# Mutating a nanobody against a DUF465 domain-containing protein

Target, a DUF465 domain-containing protein from Betaproteobacteria: MSNKSHLFPEYRELINELKASDSDFLEIFKQHDELDQQIRNMEHGTERGAHIEIENMKKEKLLLKDALYASLRKASAN

Starting nanobody, numbered sequentially rather than by an antibody scheme: DVQLVESGGGLVQPGGSLRLSCAASESIPPHYRMAWYRQGPGEQRELVAVILGKTIPVYADSVKGRFTISRDNAKNMVYLLMSNLRPEDTAVYYCNRRYFGPWGQGTQVTVSS

The predicted pose of the binder on its target:
């Protein structure tokens, strides 16, 4: 089910299609969402985390976002 | 609680290759995230590579095209194949299934001519 994520709003329809048809895409998308929630919880003060740990999590989130974008670019070139 | 042990490090010349291994004490579900990190002398620990699901790799820009992460679920192993090694790859390498500690002892990789 789509959430209120603003990730690539220009690709919203394609994202929904790939989440249903491409299990690798779905897994990366889920990991990105889970990581985003964990970062928010740590920055909001719900969970404690060292600054360096949060920075590493943000770097991973960016790498996941880049992987999703690459999949979207490839799929949209059809 | 799953324990992870890193191995396979050593001294290599620039341009060389090594394969690092991460042995898990018990089976890790094949969709669980596993990652390699490294910490160089005087540096902060940094993400190197992640494997998601069975075979989905994600790499830091500094190692793309040179490193390959893989997993063998039958052997409870995760690997990092490093090729075309450079002096800046010198670090202690750690595997971890979480975003932070606890960290194991790691395995030292030294790239020096």
């Amino acid at each position: 089910m789509s959430n209120k994520s603003h990730l690539f709003p220009e690709y919203r329809e394609l994202i929904n299609e790939l989440k249903a048809s491409d299990s690798d895409f779905l897994e990366i998308f889920k990991q990105h969402d889970e990581l985003d929630q964990q970062i928010r919880n740590m920055e909001h003060g719900t969970e404690r985390g060292a600054h360096i740990e949060i920075e590493n999590m943000k770097k991973e989130k960016l790498l996941l976002k880049d992987a999703l974008y690459a999949s979207l670019r490839k799929a949209s070139a059809n | 609680d799953v324990q992870l042990v890193e191995s396979g490090g050593g001294l290599v010349q620039p341009g060389g290759s090594l394969r690092l291994s991460c042995a898990a004490s018990e089976s890790i579900p094949p969709h669980y995230r596993m990652a390699w990190y490294r910490q160089g002398p005087g540096e902060q620990r940094e993400l190197v590579a992640v494997i998601l699901g069975k075979t989905i790799p994600v790499y830091a820009d500094s190692v793309k095209g040179r490193f390959t992460i893989s997993r063998d679920n039958a052997k409870n192993m995760v690997y990092l194949l490093m090729s075309n090694l450079r002096p800046e790859d010198t670090a202690v390498y750690y595997c971890n299934r979480r975003y932070f500690g606890p960290w194991g002892q790691g395995t030292q990789v030294t790239v020096s001519s």

All structures and binding changes described here were computed from predicted interfaces, and none was measured.

## 1. I56K

With I56K, the binder was predicted to bind the target far less avidly than the starting design, which remained the baseline. In CDR2, I56 had rested against the target's D24, E27 and I28, whereas the lysine variant could not be placed with confidence. The nearby acids might seem to invite a positive charge, but the site probably depended more on a branched hydrocarbon covering the target's I28.

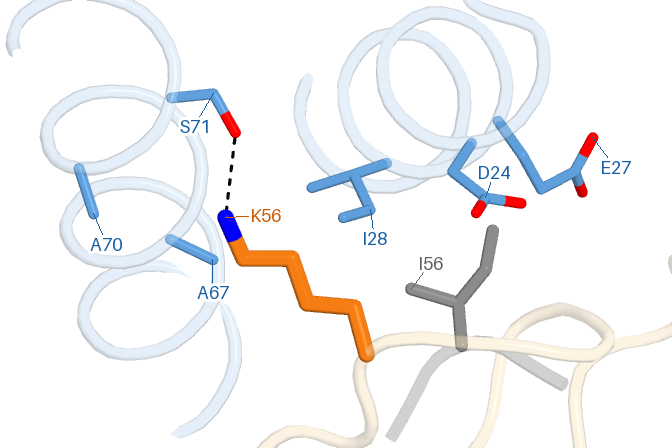
I56K beside target D24, E27 and I28, with the old side chain gray, the new one orange and target residues blue. Here and below, any dashes link polar atoms that lie close in one sampled model; some don't hold up in repeat predictions, and the text doesn't count them.

## 2. P57G

Set against the baseline, the P57G variant was superior in predicted binding and replaced it. Neither residue at this CDR2 position made steady contact with the target. Elsewhere, the binder's L47 gained packing against target L63, while its Q44 lost contact with target I52. Glycine frees a backbone that proline constrains, so the benefit may have come from letting neighboring residues settle differently.

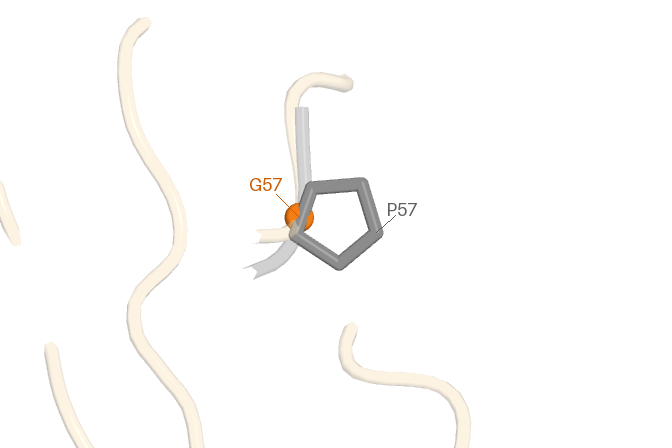
P57G, with no target residue near enough to be drawn.

## 3. Y99D

Carrying Y99D, the binder was expected to bind less readily, and the mutation was dropped. Y99 in CDR3 had hydrogen-bonded to the target's Q31, lain against its L35, M57 and E60, and formed a backbone hydrogen bond with its N56. Aspartate kept no steady contact. It was probably too short to span this surface, and its charge was ill-suited to nonpolar and acidic neighbors.

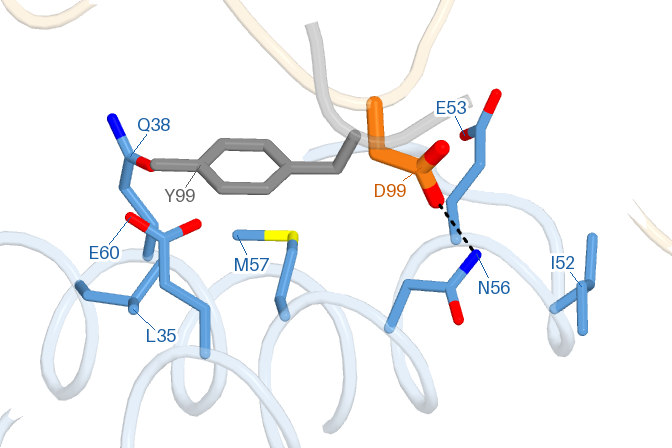
Y99D with target L35, Q38, N56, M57 and E60 among the residues shown.

## 4. V50D and Y59R

After V50D and Y59R together, the modelled interface was far less stable, and neither was kept. Within CDR2, V50 had packed against target E60, and Y59 had only grazed target L63. The double mutant had no reliable pose. An aspartate beside E60 could have caused repulsion, but this step could not separate the effects of the two mutations.

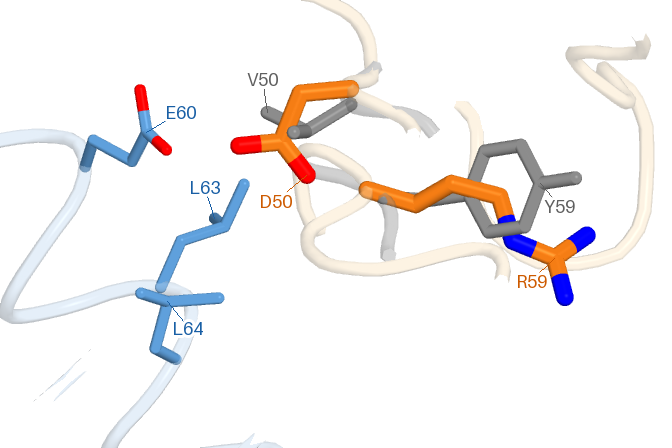
V50D and Y59R laid onto the earlier design's pose, near target E60, L63 and L64.

## 5. G53K

With G53K, the binder was predicted to bind about as avidly as before, so the baseline stood. The CDR2 glycine had scarcely reached target E27. Lysine packed against that residue, as the binder's L52 now did too, but formed no salt bridge. The position seemed to have room for a side chain while gaining little from the added contact.

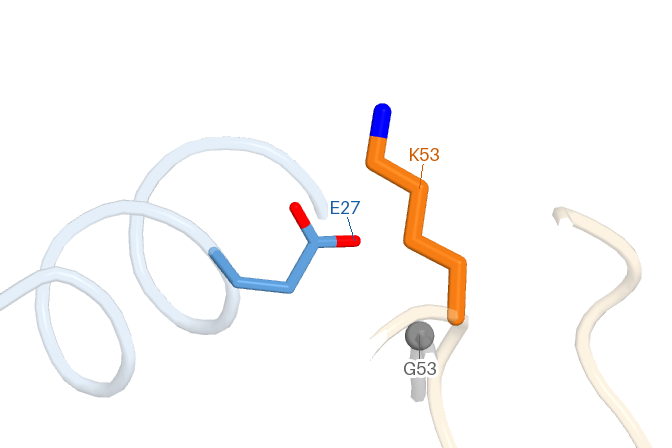
G53K next to target E27.

## 6. L52N

Compared with the baseline, the L52N variant was far inferior in computed binding and was discarded. L52 in CDR2 had covered the target's I28 and Q31, and with asparagine no trustworthy pose emerged. The two side chains are similar in size, which suggests that the nonpolar character of leucine mattered against I28.

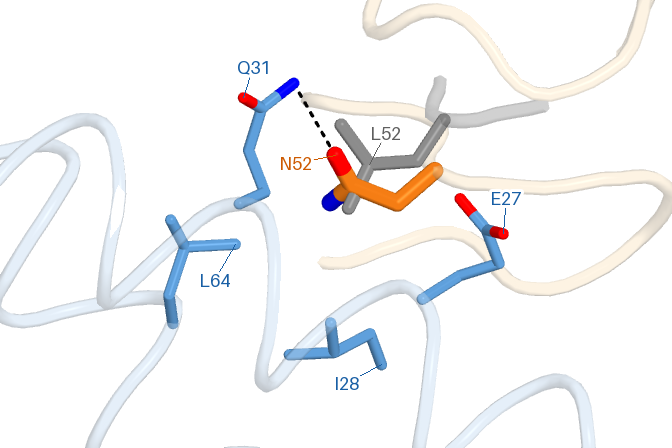
L52N facing target E27, I28, Q31 and L64.

## 7. V50P

Bearing V50P, the binder was expected to bind far less readily, and valine was retained. The packing of V50 against target E60 gave way to a complex that could not be modelled confidently. Proline lacks a backbone amide hydrogen and fits poorly in a β-strand, so it may have distorted the base of CDR2 as well as disturbing that contact.

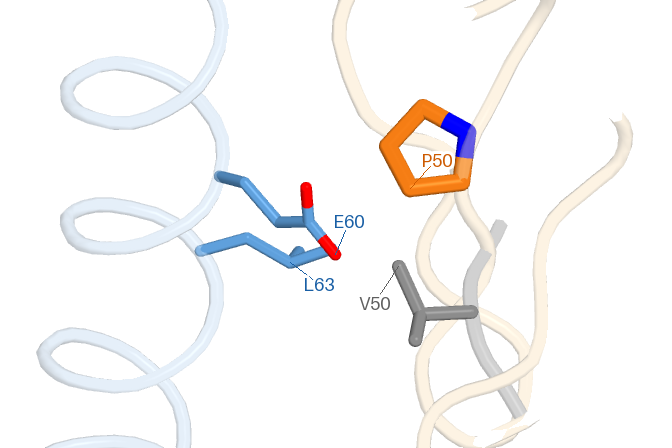
V50P near target E60 and L63.

## 8. Y59R

The predicted interface after Y59R alone was far less stable, leaving the baseline unchanged. Arginine brushed target L63 as lightly as tyrosine had, but the binder's L47 lost its packing on L63, and its I56 lost contact with target E27. Y59 may therefore have supported the binding surface indirectly. Because this mutation was so costly by itself, step 4 could not be taken as evidence against V50D.

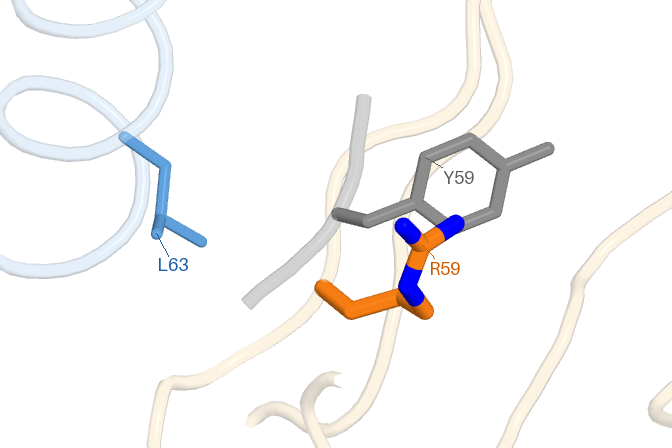
Y59R beside target L63.

## 9. V58L and F100L

With V58L and F100L together, the binder was predicted to bind more avidly, and this variant became the baseline. In CDR2, L58 lay against the target's L63 and L64, as valine had. In CDR3, F100 had contacted target E53, and L100 reached both E53 and M42.

Elsewhere, binder R33 gained packing on target Q31, binder Q44 returned to target I52, and binder R45 formed a backbone hydrogen bond with target N56. The contact between binder L47 and target L63 disappeared. The leucines may have fitted these largely nonpolar patches better, although neither could be credited individually.

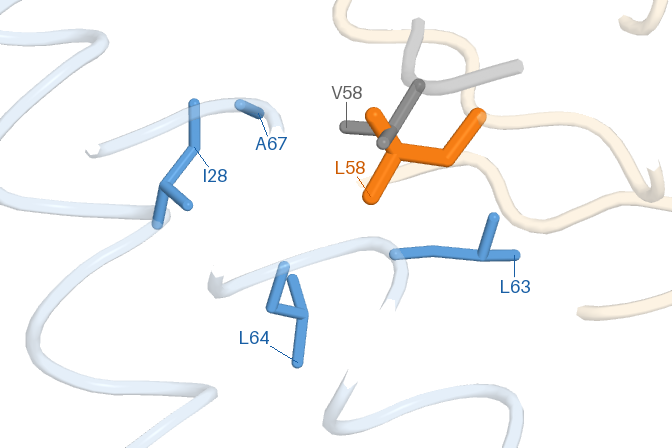
V58L with target I28, L63, L64 and A67.

## 10. Y99F

Against the new baseline, the Y99F variant was inferior in predicted binding and was set aside. Tyrosine had hydrogen-bonded to target Q31 and packed on target L35, Q38 and M57. Phenylalanine contacted only M57 and E60. Since the residues differ by just a hydroxyl, that group probably both supplied the hydrogen bond and held the ring in position.

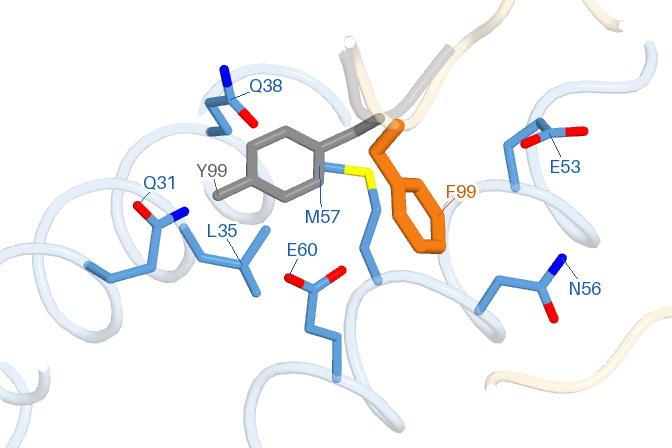
Y99F with target Q31, L35, Q38, M57 and E60 among the residues shown.

## 11. R33S

Given R33S, the binder was expected to bind far less readily, so arginine stayed. R33 in CDR1 had packed against target Q31 and formed a salt bridge with target E60, while serine made only glancing contact with either. The binder's Y99 also lost its hydrogen bond to Q31 and its packing on target Q38, and its L47 lost a backbone hydrogen bond with target N56.

New contacts, from binder Y37 to target N56 and from binder L58 to target A67, did not compensate. Arginine apparently organized its surroundings in addition to pairing with a charge.

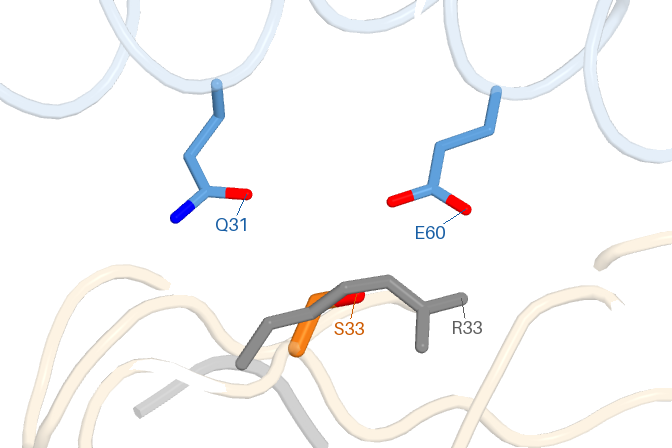
R33S opposite target Q31 and E60.

## 12. R33G

After R33G, the computed interface was far less stable, and the baseline was kept. Glycine offered nothing to replace the arginine's packing on target Q31 or its salt bridge with target E60, and the pose became uncertain. Together with the serine result, this suggested a need for reach and positive charge, though it did not distinguish between them.

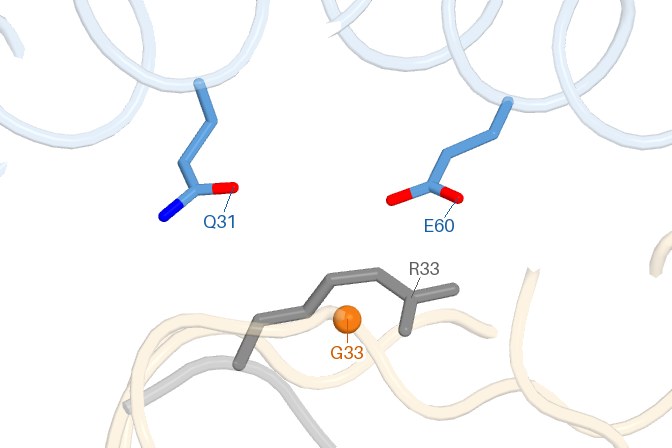
R33G opposite target Q31 and E60.

## 13. Y99S

With Y99S, the binder was predicted to bind less avidly, and the mutation was not adopted. Serine preserved neither the hydrogen bond to target Q31 nor the packing on target L35, Q38 and M57. A hydroxyl was evidently of little use without a ring to carry it across the gap, just as the ring alone had fallen short.

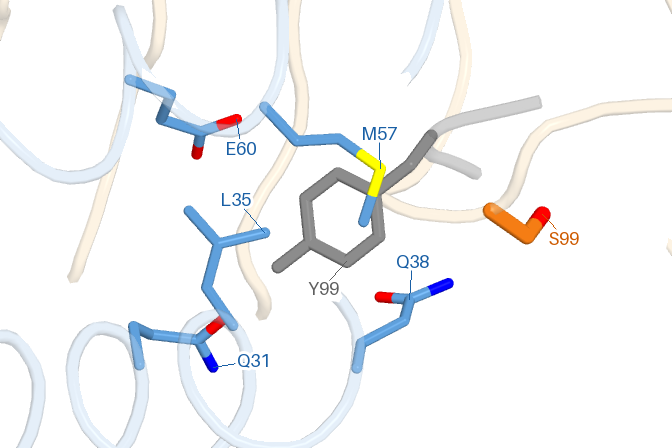
Y99S with target Q31, L35, Q38, M57 and E60.

## 14. Y32P

Set against the baseline, the Y32P variant was superior in modelled binding and was carried forward. Neither tyrosine nor proline at this CDR1 position touched the target consistently, so the contacts did not explain the gain. One possibility is that proline stiffened the loop immediately before the binder's R33.

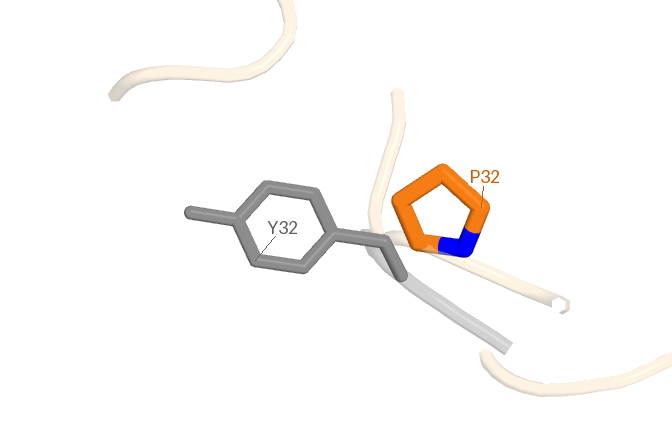
Y32P, with no target residue close enough to appear.

## 15. Y99R

Carrying Y99R, the binder was expected to bind far less readily, and tyrosine remained. Arginine gave up the contacts with target Q31 and L35, still packed on target Q38 and M57, and added a hydrogen bond to Q38 and a salt bridge with target E53.

The pose also shifted. Binder P32 came against target D24, E27 and I28, while binder Q44 left target I52, and binder R45 and L47 lost their backbone hydrogen bonds with target N56. The new salt bridge seemed to come at the expense of the wider fit.

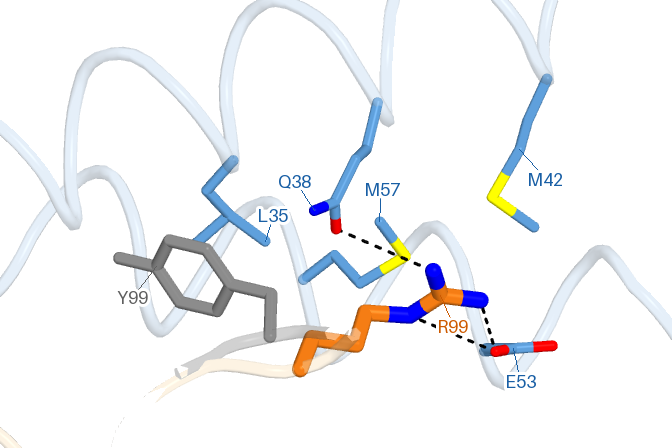
Y99R, with the old binder laid onto the new pose, near target L35, Q38, M42, E53 and M57.

## 16. G53S

The predicted interface after G53S was about as stable as before, and glycine was retained. Where glycine had hardly met target E27, serine hydrogen-bonded to it through both backbone and side chain. The binder's T55 also gained a hydrogen bond to target D24. As with lysine here, extra contact brought no clear benefit, perhaps because water already satisfied these acidic groups.

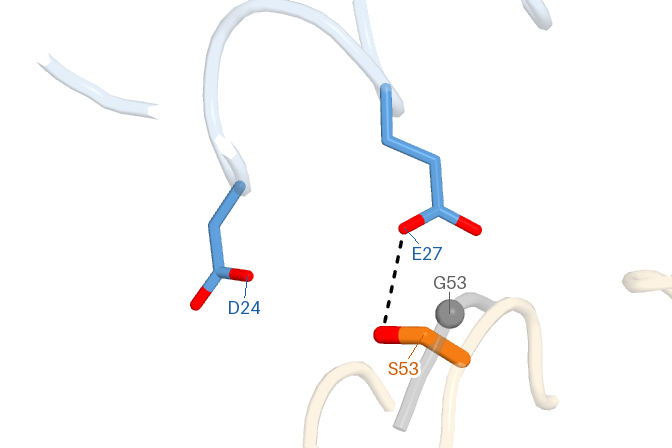
G53S near target D24 and E27.

## What the predictions favor

The best design came from step 14. It combined Y32P, P57G, V58L and F100L, had a confidently modelled interface, and was predicted to bind far better than the starting nanobody.

Final sequence: DVQLVESGGGLVQPGGSLRLSCAASESIPPHPRMAWYRQGPGEQRELVAVILGKTIGLYADSVKGRFTISRDNAKNMVYLLMSNLRPEDTAVYYCNRRYLGPWGQGTQVTVSS

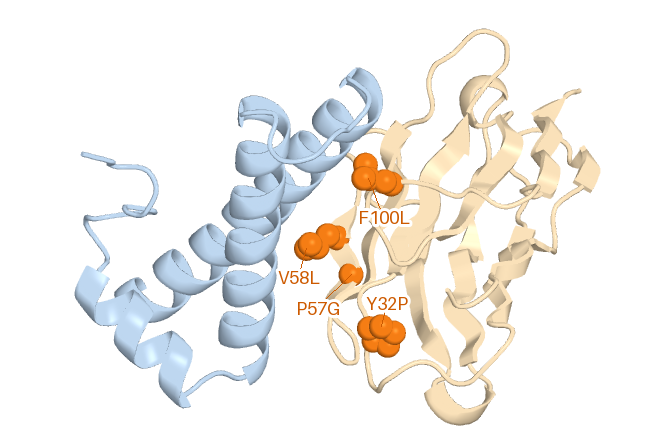
The final complex, with the target pale blue, the binder pale orange and side chains that differ from the start as orange spheres.

On this helical target, the predictions favored a polar center flanked by nonpolar packing. At the center, the binder needed the long, positive R33 to meet target E60 and Q31, and the ring and hydroxyl of Y99 to cover target L35, Q38 and M57 while hydrogen-bonding to Q31.

Around these, aliphatic side chains were favored: binder L52 and I56 over target I28, V50 against target E60 and, as a jointly tested pair, L58 on target L63 and L64 with L100 on target M42 and E53. The binder's framework added contacts from Y37, R45 and L47 to target N56 and from Q44 to target I52. Away from direct contact, the binder did better with proline at 32 and glycine at 57.

The changes to avoid in the binder were shortening R33, replacing Y99, putting polar or charged residues at 52 or 56, and introducing proline at 50 or arginine at 59. New contacts from position 53 to the target's E27 were tolerated but offered no predicted advantage.